Researcher: What surface of the target does the binder cover?

Modeller: Mainly two helices, with neighbouring loops and a bit of strand, on a winged helix-turn-helix transcriptional regulator from Bacillota. The binder is a nanobody. Every structure and binding effect here is predicted by computation, not measured.

Researcher: The target sequence, possibly a single domain, is: MSGDEAGVNNGDDIRDDSDTDIEANSKKILNAISAEPKATQKRLAEATGLSTRTISREIKNLRDSGIICRIGSDRSGFWKINNCKG

The starting nanobody is: QVQLQESGGGLVQPGGSLRLSCAASGRTSPYYRMGWFRQAPGKGREFVASISPSRGNTDYTDSVKGRFTISRDNAKNTMYLQMNNLKPEDTATYYCARGILPFFGDNLEYINHWGQGTQVTVSS

Predicted structure:
Amino acid sequence: MSGDEAGVNNGDDIRDDSDTDIEANSKKILNAISAEPKATQKRLAEATGLSTRTISREIKNLRDSGIICRIGSDRSGFWKINNCKG
Amino acid sequence: QVQLQESGGGLVQPGGSLRLSCAASGRTSPYYRMGWFRQAPGKGREFVASISPSRGNTDYTDSVKGRFTISRDNAKNTMYLQMNNLKPEDTATYYCARGILPFFGDNLEYINHWGQGTQVTVSS
Repeated sequence: MSGDEAGVNNGDDIRDDSDTDIEANSKKILNAISAEPKATQKRLAEATGLSTRTISREIKNLRDSGIICRIGSDRSGFWKINNCKG
Repeated sequence: QVQLQESGGGLVQPGGSLRLSCAASGRTSPYYRMGWFRQAPGKGREFVASISPSRGNTDYTDSVKGRFTISRDNAKNTMYLQMNNLKPEDTATYYCARGILPFFGDNLEYINHWGQGTQVTVSS
């Protein structure tokens, strides 16, 4: 009985690959934003190789988390990473 | 909006143990990672340990592996650092931190929130 509690959490939770999609996609997107702060979402899809659907979803999630924001317009503005108070 | 409050620091003899706590308030996100940094006098802040937001994956700097264990209690929104077999070189101010996954630990610029720090002193 005592062994069940110790073994179950460690053995089944080694699946970094199943959790790494968020980390891998966010790394690609944030690197692309750093390199091209004025990029549109279309340009980010081209630069990262991710689908436009993935870009739209990840950008929304990153904005909602407070990690990125768009300063100015979608067309002529730029992305900012952190310090999104304006 | 996000606030981090550390506790558990103190003075301990070499070989001793301490458990640090970091209570967090504010919104959670799978895009943030939490962890601990430390700063010895005259040195910069260095990474100690981190834990991922959903799966609890951990990472440690080499000098603390096998001695320190980071853990999380999601019900209390609290992160812990169990420090065993403490050495004088572990003496530092320890800071709870929350930063951008995947860059946590790579560059202090990606840390969005810092706690105020708790002193750990290991002295004979």

Numbering runs sequentially along each chain, with no antibody scheme. What does the binder's CDR1 gain or lose from tyrosine 31 to glutamate with tyrosine 32 to leucine?

Modeller: The starting design has no reliable pose, so its residues have no assignable contacts. Predicted affinity is lower, and the variant is also unplaced.

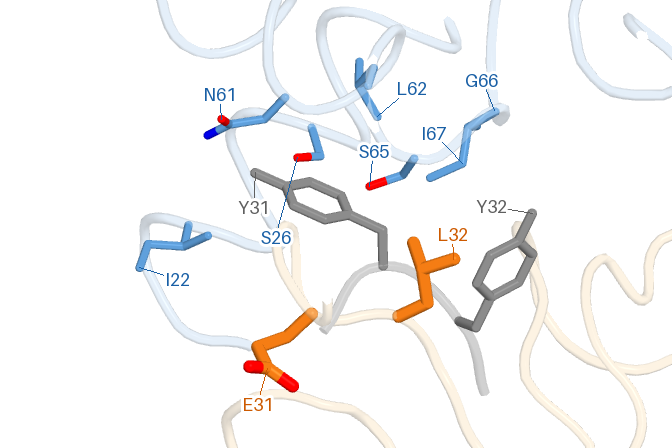
Tyrosine 31 to glutamate and tyrosine 32 to leucine near target Asn61 and Ser65, with old side chains gray, new ones orange and target residues blue. Here and below, any dashes link polar atoms that lie close in one sampled model; the text goes by what most predictions agree on, which may be fewer bonds.

Researcher: What about tyrosine 31 to alanine, asparagine 57 to tyrosine and phenylalanine 103 to asparagine, one in each CDR?

Modeller: The modelled interface deteriorates. Two aromatic rings go and one arrives, but no trustworthy pose shows which matters.

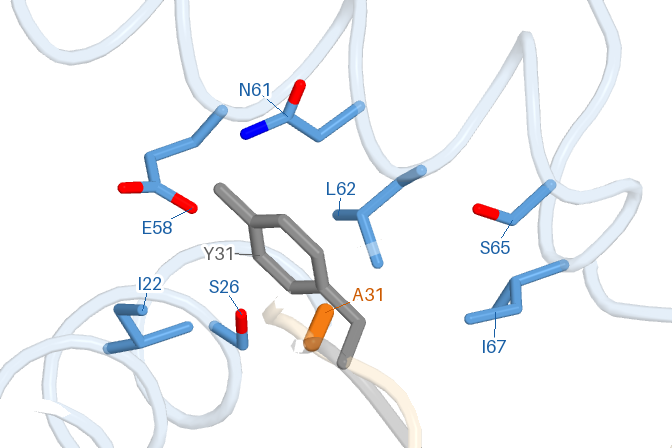
Tyrosine 31 to alanine, with target Ile22, Glu58 and Leu62.

Researcher: In CDR3, isoleucine 100 to histidine, leucine 101 to serine and tyrosine 110 to glutamine?

Modeller: Predicted affinity is lower, with placement still uncertain. All three make the loop more polar, which may remove useful hydrophobic surface.

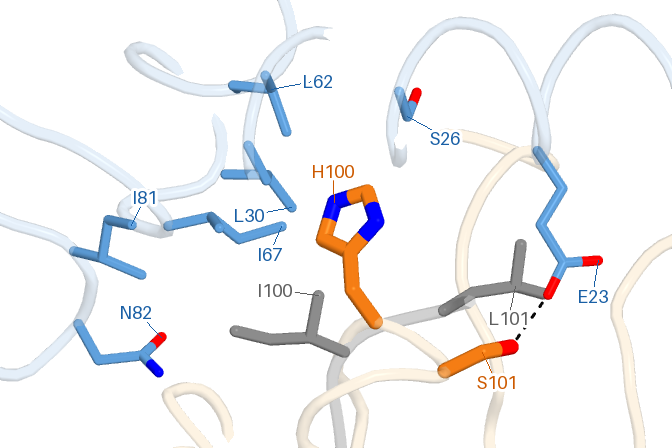
Isoleucine 100 to histidine and leucine 101 to serine, with target Glu23, Leu30 and Ile67.

Researcher: Tyrosine 32 to arginine with asparagine 57 to glycine?

Modeller: The modelled interface deteriorates. The pair adds charge and flexibility, but yields no dependable contacts to explain the loss.

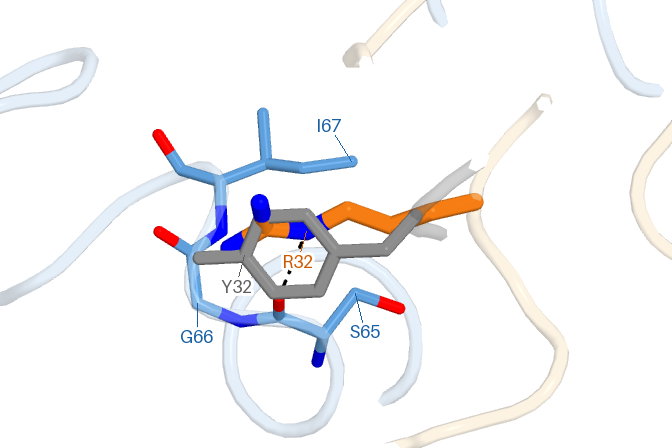
Tyrosine 32 to arginine, with target Ser65, Gly66 and Ile67.

Researcher: And tyrosine 110 to threonine alone?

Modeller: That gives lower predicted affinity. The large ring may be useful, though the pose remains unresolved.

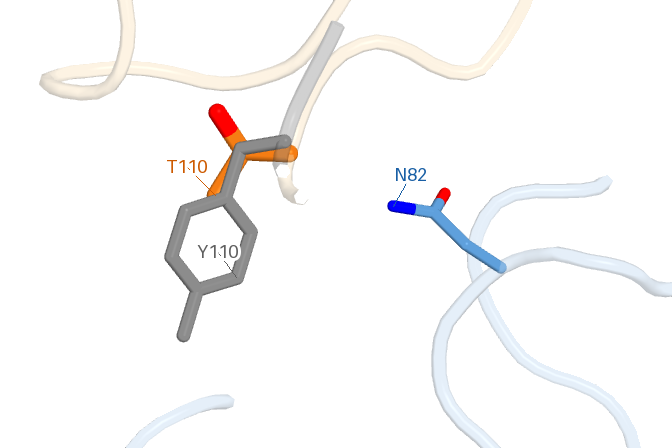
Tyrosine 110 to threonine, with target Asn82.

Researcher: Tyrosine 32 to phenylalanine, arginine 55 to tyrosine and isoleucine 100 to glutamine?

Modeller: The modelled interface deteriorates, with no settled pose. A hydroxyl, a positive charge and a hydrophobic side chain go together, so none can be singled out.

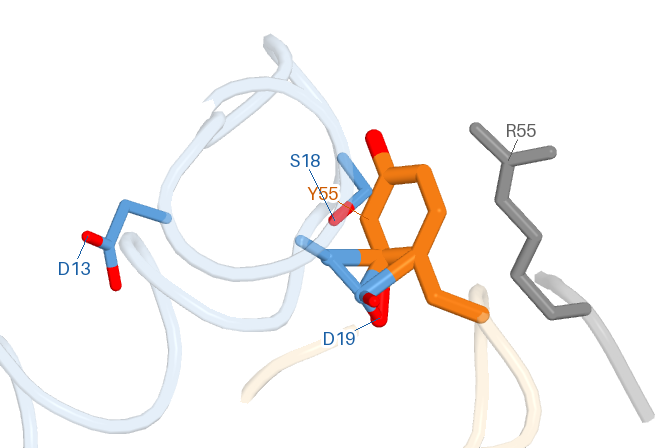
Arginine 55 to tyrosine, with target Asp13, Ser18 and Asp19.

Researcher: Serine 29 to threonine, tyrosine 31 to asparagine and asparagine 57 to aspartate?

Modeller: Predicted affinity is lower and docking stays uncertain. Every variant lacking binder Tyr31 has lost ground, though always alongside other edits.

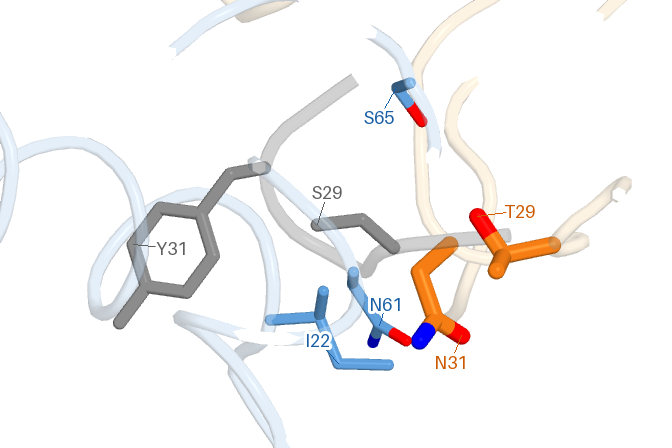
Tyrosine 31 to asparagine and serine 29 to threonine, with target Ile22, Asn61 and Ser65, the old binder overlaid on the new pose.

Researcher: Asparagine 57 to tyrosine, isoleucine 100 to glutamate and glutamate 109 to serine?

Modeller: The modelled interface deteriorates, without a credible pose to say why. The starting design remains the current lead.

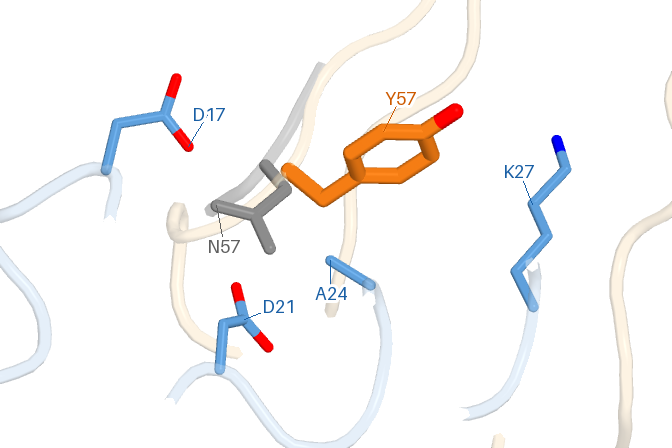
Asparagine 57 to tyrosine, with target Asp17, Asp21 and Lys27, the old binder overlaid on the new pose.

Researcher: Asparagine 57 to threonine, proline 102 to alanine and asparagine 112 to aspartate?

Modeller: The modelled interface improves, and this becomes the current lead. There is now a credible pose, with binder Ala102 against target Lys27, while Thr57 and Asp112 make no steady contact. Removing proline may let CDR3 settle, but the trial cannot separate the three edits.

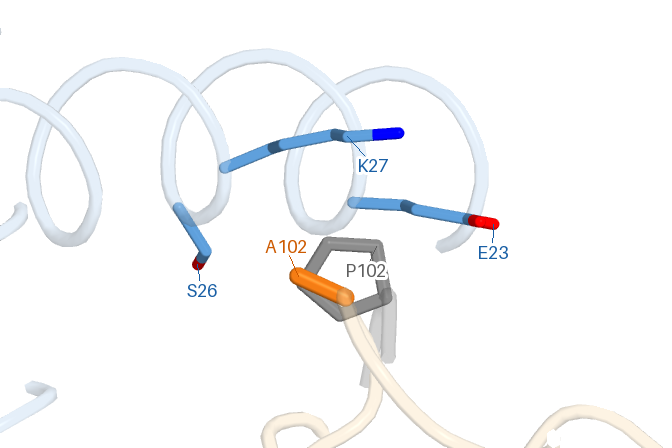
Proline 102 to alanine, with target Glu23, Ser26 and Lys27.

Researcher: From there, tyrosine 31 to arginine with glycine 56 to alanine?

Modeller: Binder Tyr31 lies against target Ile22, Leu62 and Ile67, and both packs with and hydrogen-bonds to Glu58 and Asn61. Gly56 just grazes target Asp19. Predicted affinity is far lower, and the pose is lost. Arginine probably cannot reproduce a flat ring tipped with a hydroxyl, though the alanine may contribute.

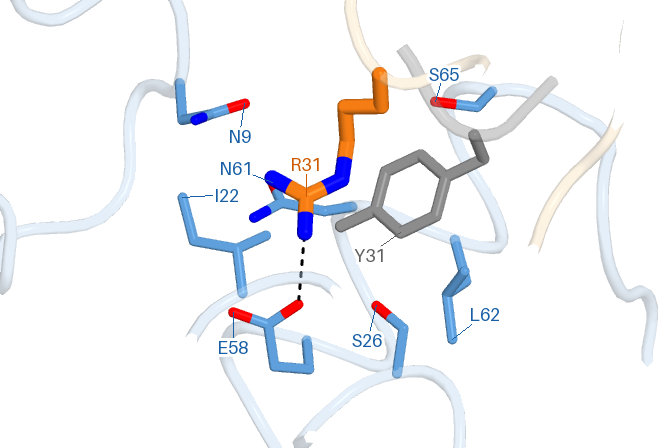
Tyrosine 31 to arginine, with target Ile22, Glu58, Asn61 and Leu62.

Researcher: Phenylalanine 103 to leucine by itself?

Modeller: The ring rests on target Leu30. Predicted affinity is higher, so the edit joins the current lead. Leucine keeps that contact, and binder Arg55 now reaches target Asp16. The smaller hydrophobic side chain may let this version of the binder seat more comfortably.

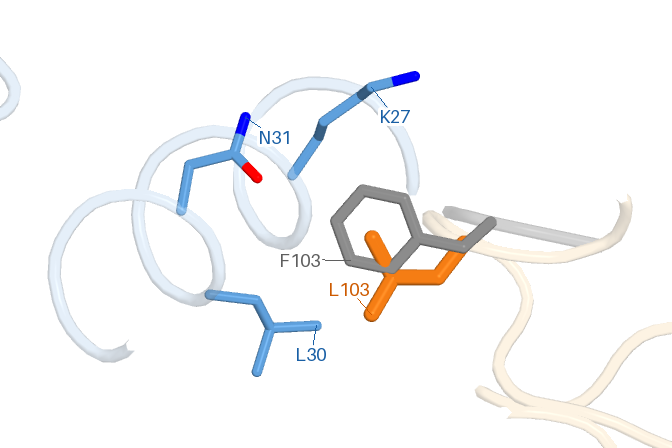
Phenylalanine 103 to leucine, with target Lys27, Leu30 and Asn31.

Researcher: And leucine 101 to phenylalanine?

Modeller: Binder Leu101 sits against target Ile22 and Glu23. The modelled interface deteriorates sharply, leaving no reliable pose. The larger ring may not fit with its present neighbours.

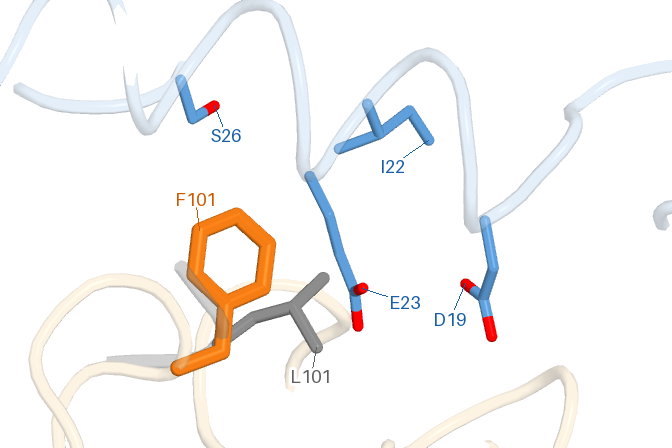
Leucine 101 to phenylalanine, with target Asp19, Ile22 and Glu23.

Researcher: What if leucine 101 to phenylalanine comes with proline 53 to valine and leucine 103 to phenylalanine?

Modeller: In the current lead, Pro53 touches target Asp19, Leu101 touches Ile22 and Glu23, and Leu103 touches Leu30. Predicted affinity is lower. Phe101 moves to target Glu23 and Ser26, Phe103 adds Ile81, and Tyr31 adds Ser26, but Val53 has no steady partner. Binder Ser52 loses its hydrogen bond to Asp19, and Tyr32 its bond to the target's Ser65 backbone. Those losses may outweigh the new packing.

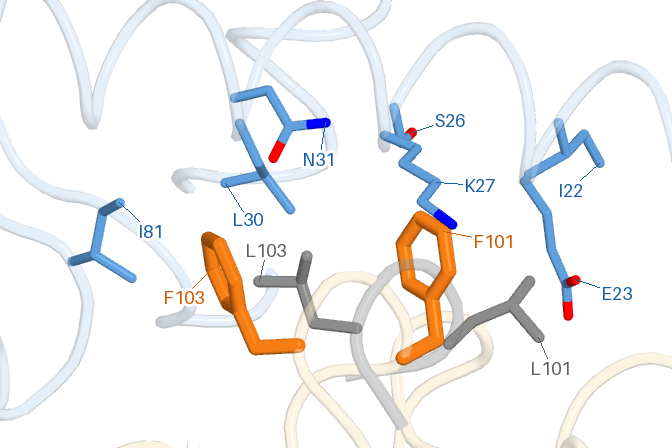
Leucines 101 and 103 to phenylalanine, with target Glu23, Ser26, Leu30 and Ile81.

Researcher: Arginine 33 to lysine together with leucine 101 to phenylalanine?

Modeller: Binder Arg33 has no steady target contact, and Leu101 still meets Ile22 and Glu23. The modelled interface improves greatly, and both edits enter the current lead. Phe101 covers target Asp19 as well as Ile22 and Glu23. Binder Tyr31 leaves Ile67, Ser52 stops packing on Asp19, and Glu109 loses a backbone hydrogen bond to Asn82. Since the phenylalanine alone was harmful, Lys33 makes the difference, despite having no steady target contact. Perhaps its slimmer tip leaves room for the ring.

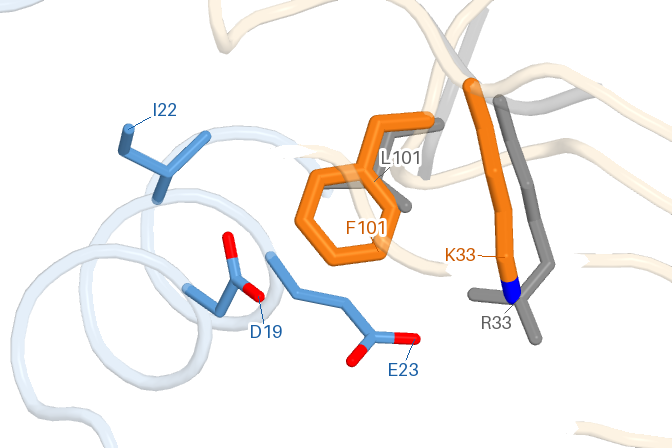
Leucine 101 to phenylalanine and arginine 33 to lysine, with target Asp19, Ile22 and Glu23.

Researcher: Glycine 56 to glutamate, leucine 103 to phenylalanine and glycine 105 to proline?

Modeller: Binder Gly56 skims target Asp19, Leu103 leans on Leu30, and Gly105 has no regular partner. Predicted affinity is much lower, and the pose dissolves. Replacing two glycines may strain the loops, with proline especially restrictive.

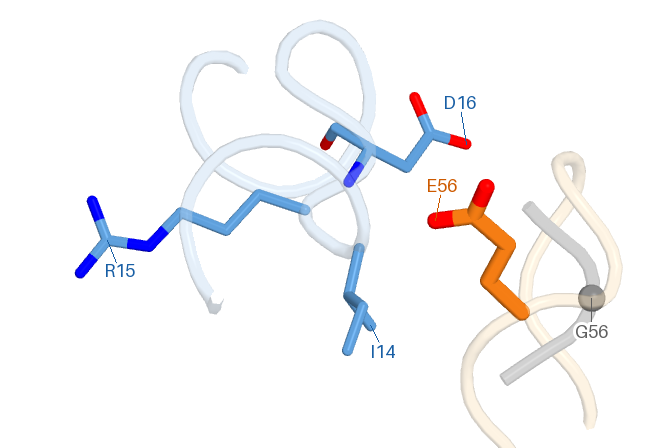
Glycine 56 to glutamate, with target Ile14, Arg15 and Asp16, the variant overlaid on the earlier pose.

Researcher: Glycine 56 to glutamate and leucine 103 to phenylalanine, this time with glutamate 109 to arginine?

Modeller: The first two start from the same contacts, and binder Glu109 only brushes target Asn82. The modelled interface deteriorates severely, with no dependable pose. The charge reversal could disturb CDR3, or the shared edits could be responsible.

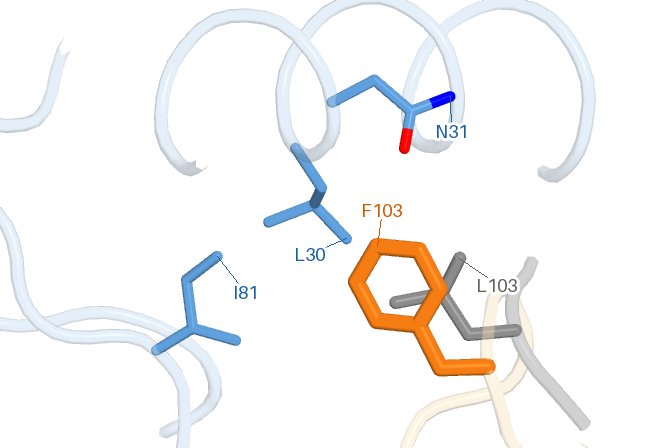
Leucine 103 to phenylalanine, with target Leu30, Asn31 and Ile81.

Researcher: And glycine 56 to glutamate and leucine 103 to phenylalanine with proline 53 to valine?

Modeller: Binder Pro53 packs against target Asp19, with Gly56 barely reaching it and Leu103 on Leu30. Predicted affinity is higher, and all three carry into the current lead. Phe103 spreads across target Lys27, Leu30 and Asn31. Val53 makes no steady contact, but CDR2 rearranges: Thr57 now packs on Asp19 and hydrogen-bonds to it through backbone and side chain. Binder Ser54 and Arg55 lose their backbone bonds to Asp19, and Arg55 leaves Asp16. Glu56 puts a like charge near Asp19, which is normally unfavourable. Valine may permit this new arrangement, but it also appeared in a losing trial, so the combination seems to matter.

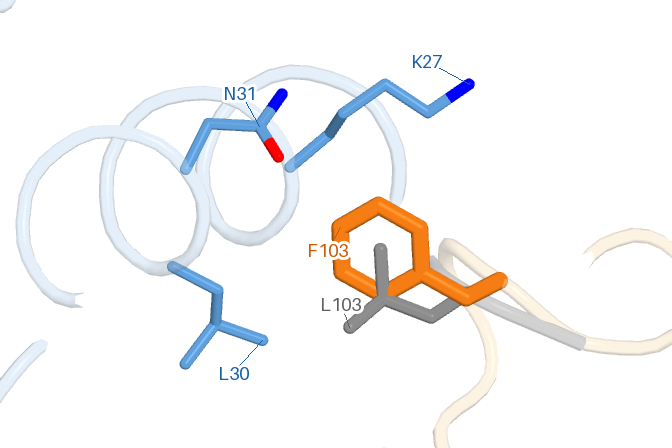
Leucine 103 to phenylalanine, with target Lys27, Leu30 and Asn31.

Researcher: Tyrosine 32 to asparagine, tyrosine 110 to asparagine and aspartate 112 to arginine?

Modeller: Binder Tyr32 lies on target Ser65 and Ile67 and hydrogen-bonds to the Ser65 backbone. Tyr110 covers target Ile81, and Asp112 grazes Asn82. Predicted affinity is far lower, and no firm pose survives. Asparagines probably cannot replace two rings on hydrophobic side chains, though the charge reversal may also hurt.

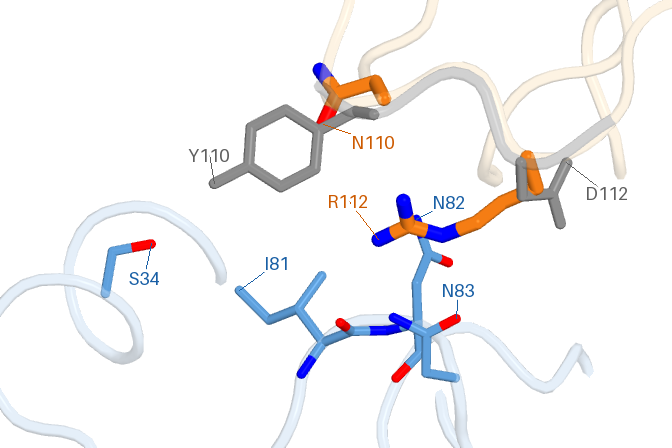
Aspartate 112 to arginine and tyrosine 110 to asparagine, with target Ser34, Ile81 and Asn82, the variant overlaid on the earlier pose.

Researcher: Which design is best overall?

Modeller: The current lead, with a confident modelled interface and far higher predicted affinity than the start. It carries Lys33, Val53, Glu56, Thr57, Phe101, Ala102 and Asp112, with the original Phe103 restored. Its sequence is: QVQLQESGGGLVQPGGSLRLSCAASGRTSPYYKMGWFRQAPGKGREFVASISVSRETTDYTDSVKGRFTISRDNAKNTMYLQMNNLKPEDTATYYCARGIFAFFGDNLEYIDHWGQGTQVTVSS

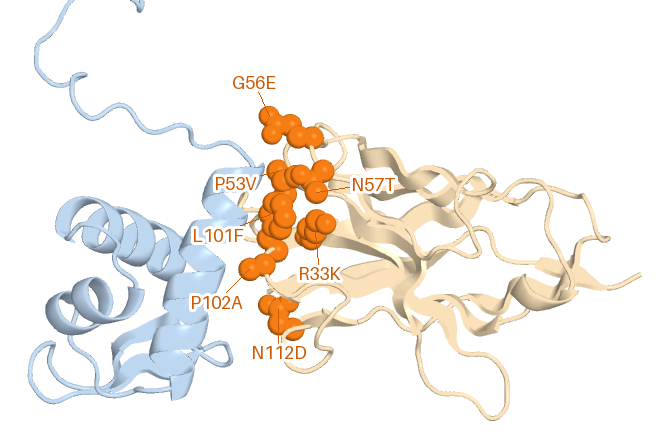
The whole final complex, target pale blue and binder pale orange, with side chains that differ from the start as orange spheres.

Researcher: So what does this target want from a binder?

Modeller: The predictions favor tyrosines at binder positions 31 and 32. The first packs among target Ile22, Ser26 and Leu62 while hydrogen-bonding to Glu58 and Asn61; the second holds Ser65 and Ile67. In CDR2, they favor small hydroxyl side chains around target Asp19, supplied by Ser52, Ser54 and Thr57.

In CDR3, they favor hydrophobic cover: binder Ile100 on target Leu30 and Ile67, Phe101 on Asp19 and Glu23, Ala102 on Lys27, and Tyr110 on Ile81. Position 103 takes leucine or phenylalanine against Leu30, depending on its company.

They disfavor swapping those tyrosines or Ile100 for small or polar residues, and putting proline at 105 or arginine at 109 or 112, though most of that evidence comes from combined edits. Avoid transferring edits singly: Phe101 helps only with Lys33, and Glu56 appears in an improved design only alongside Val53.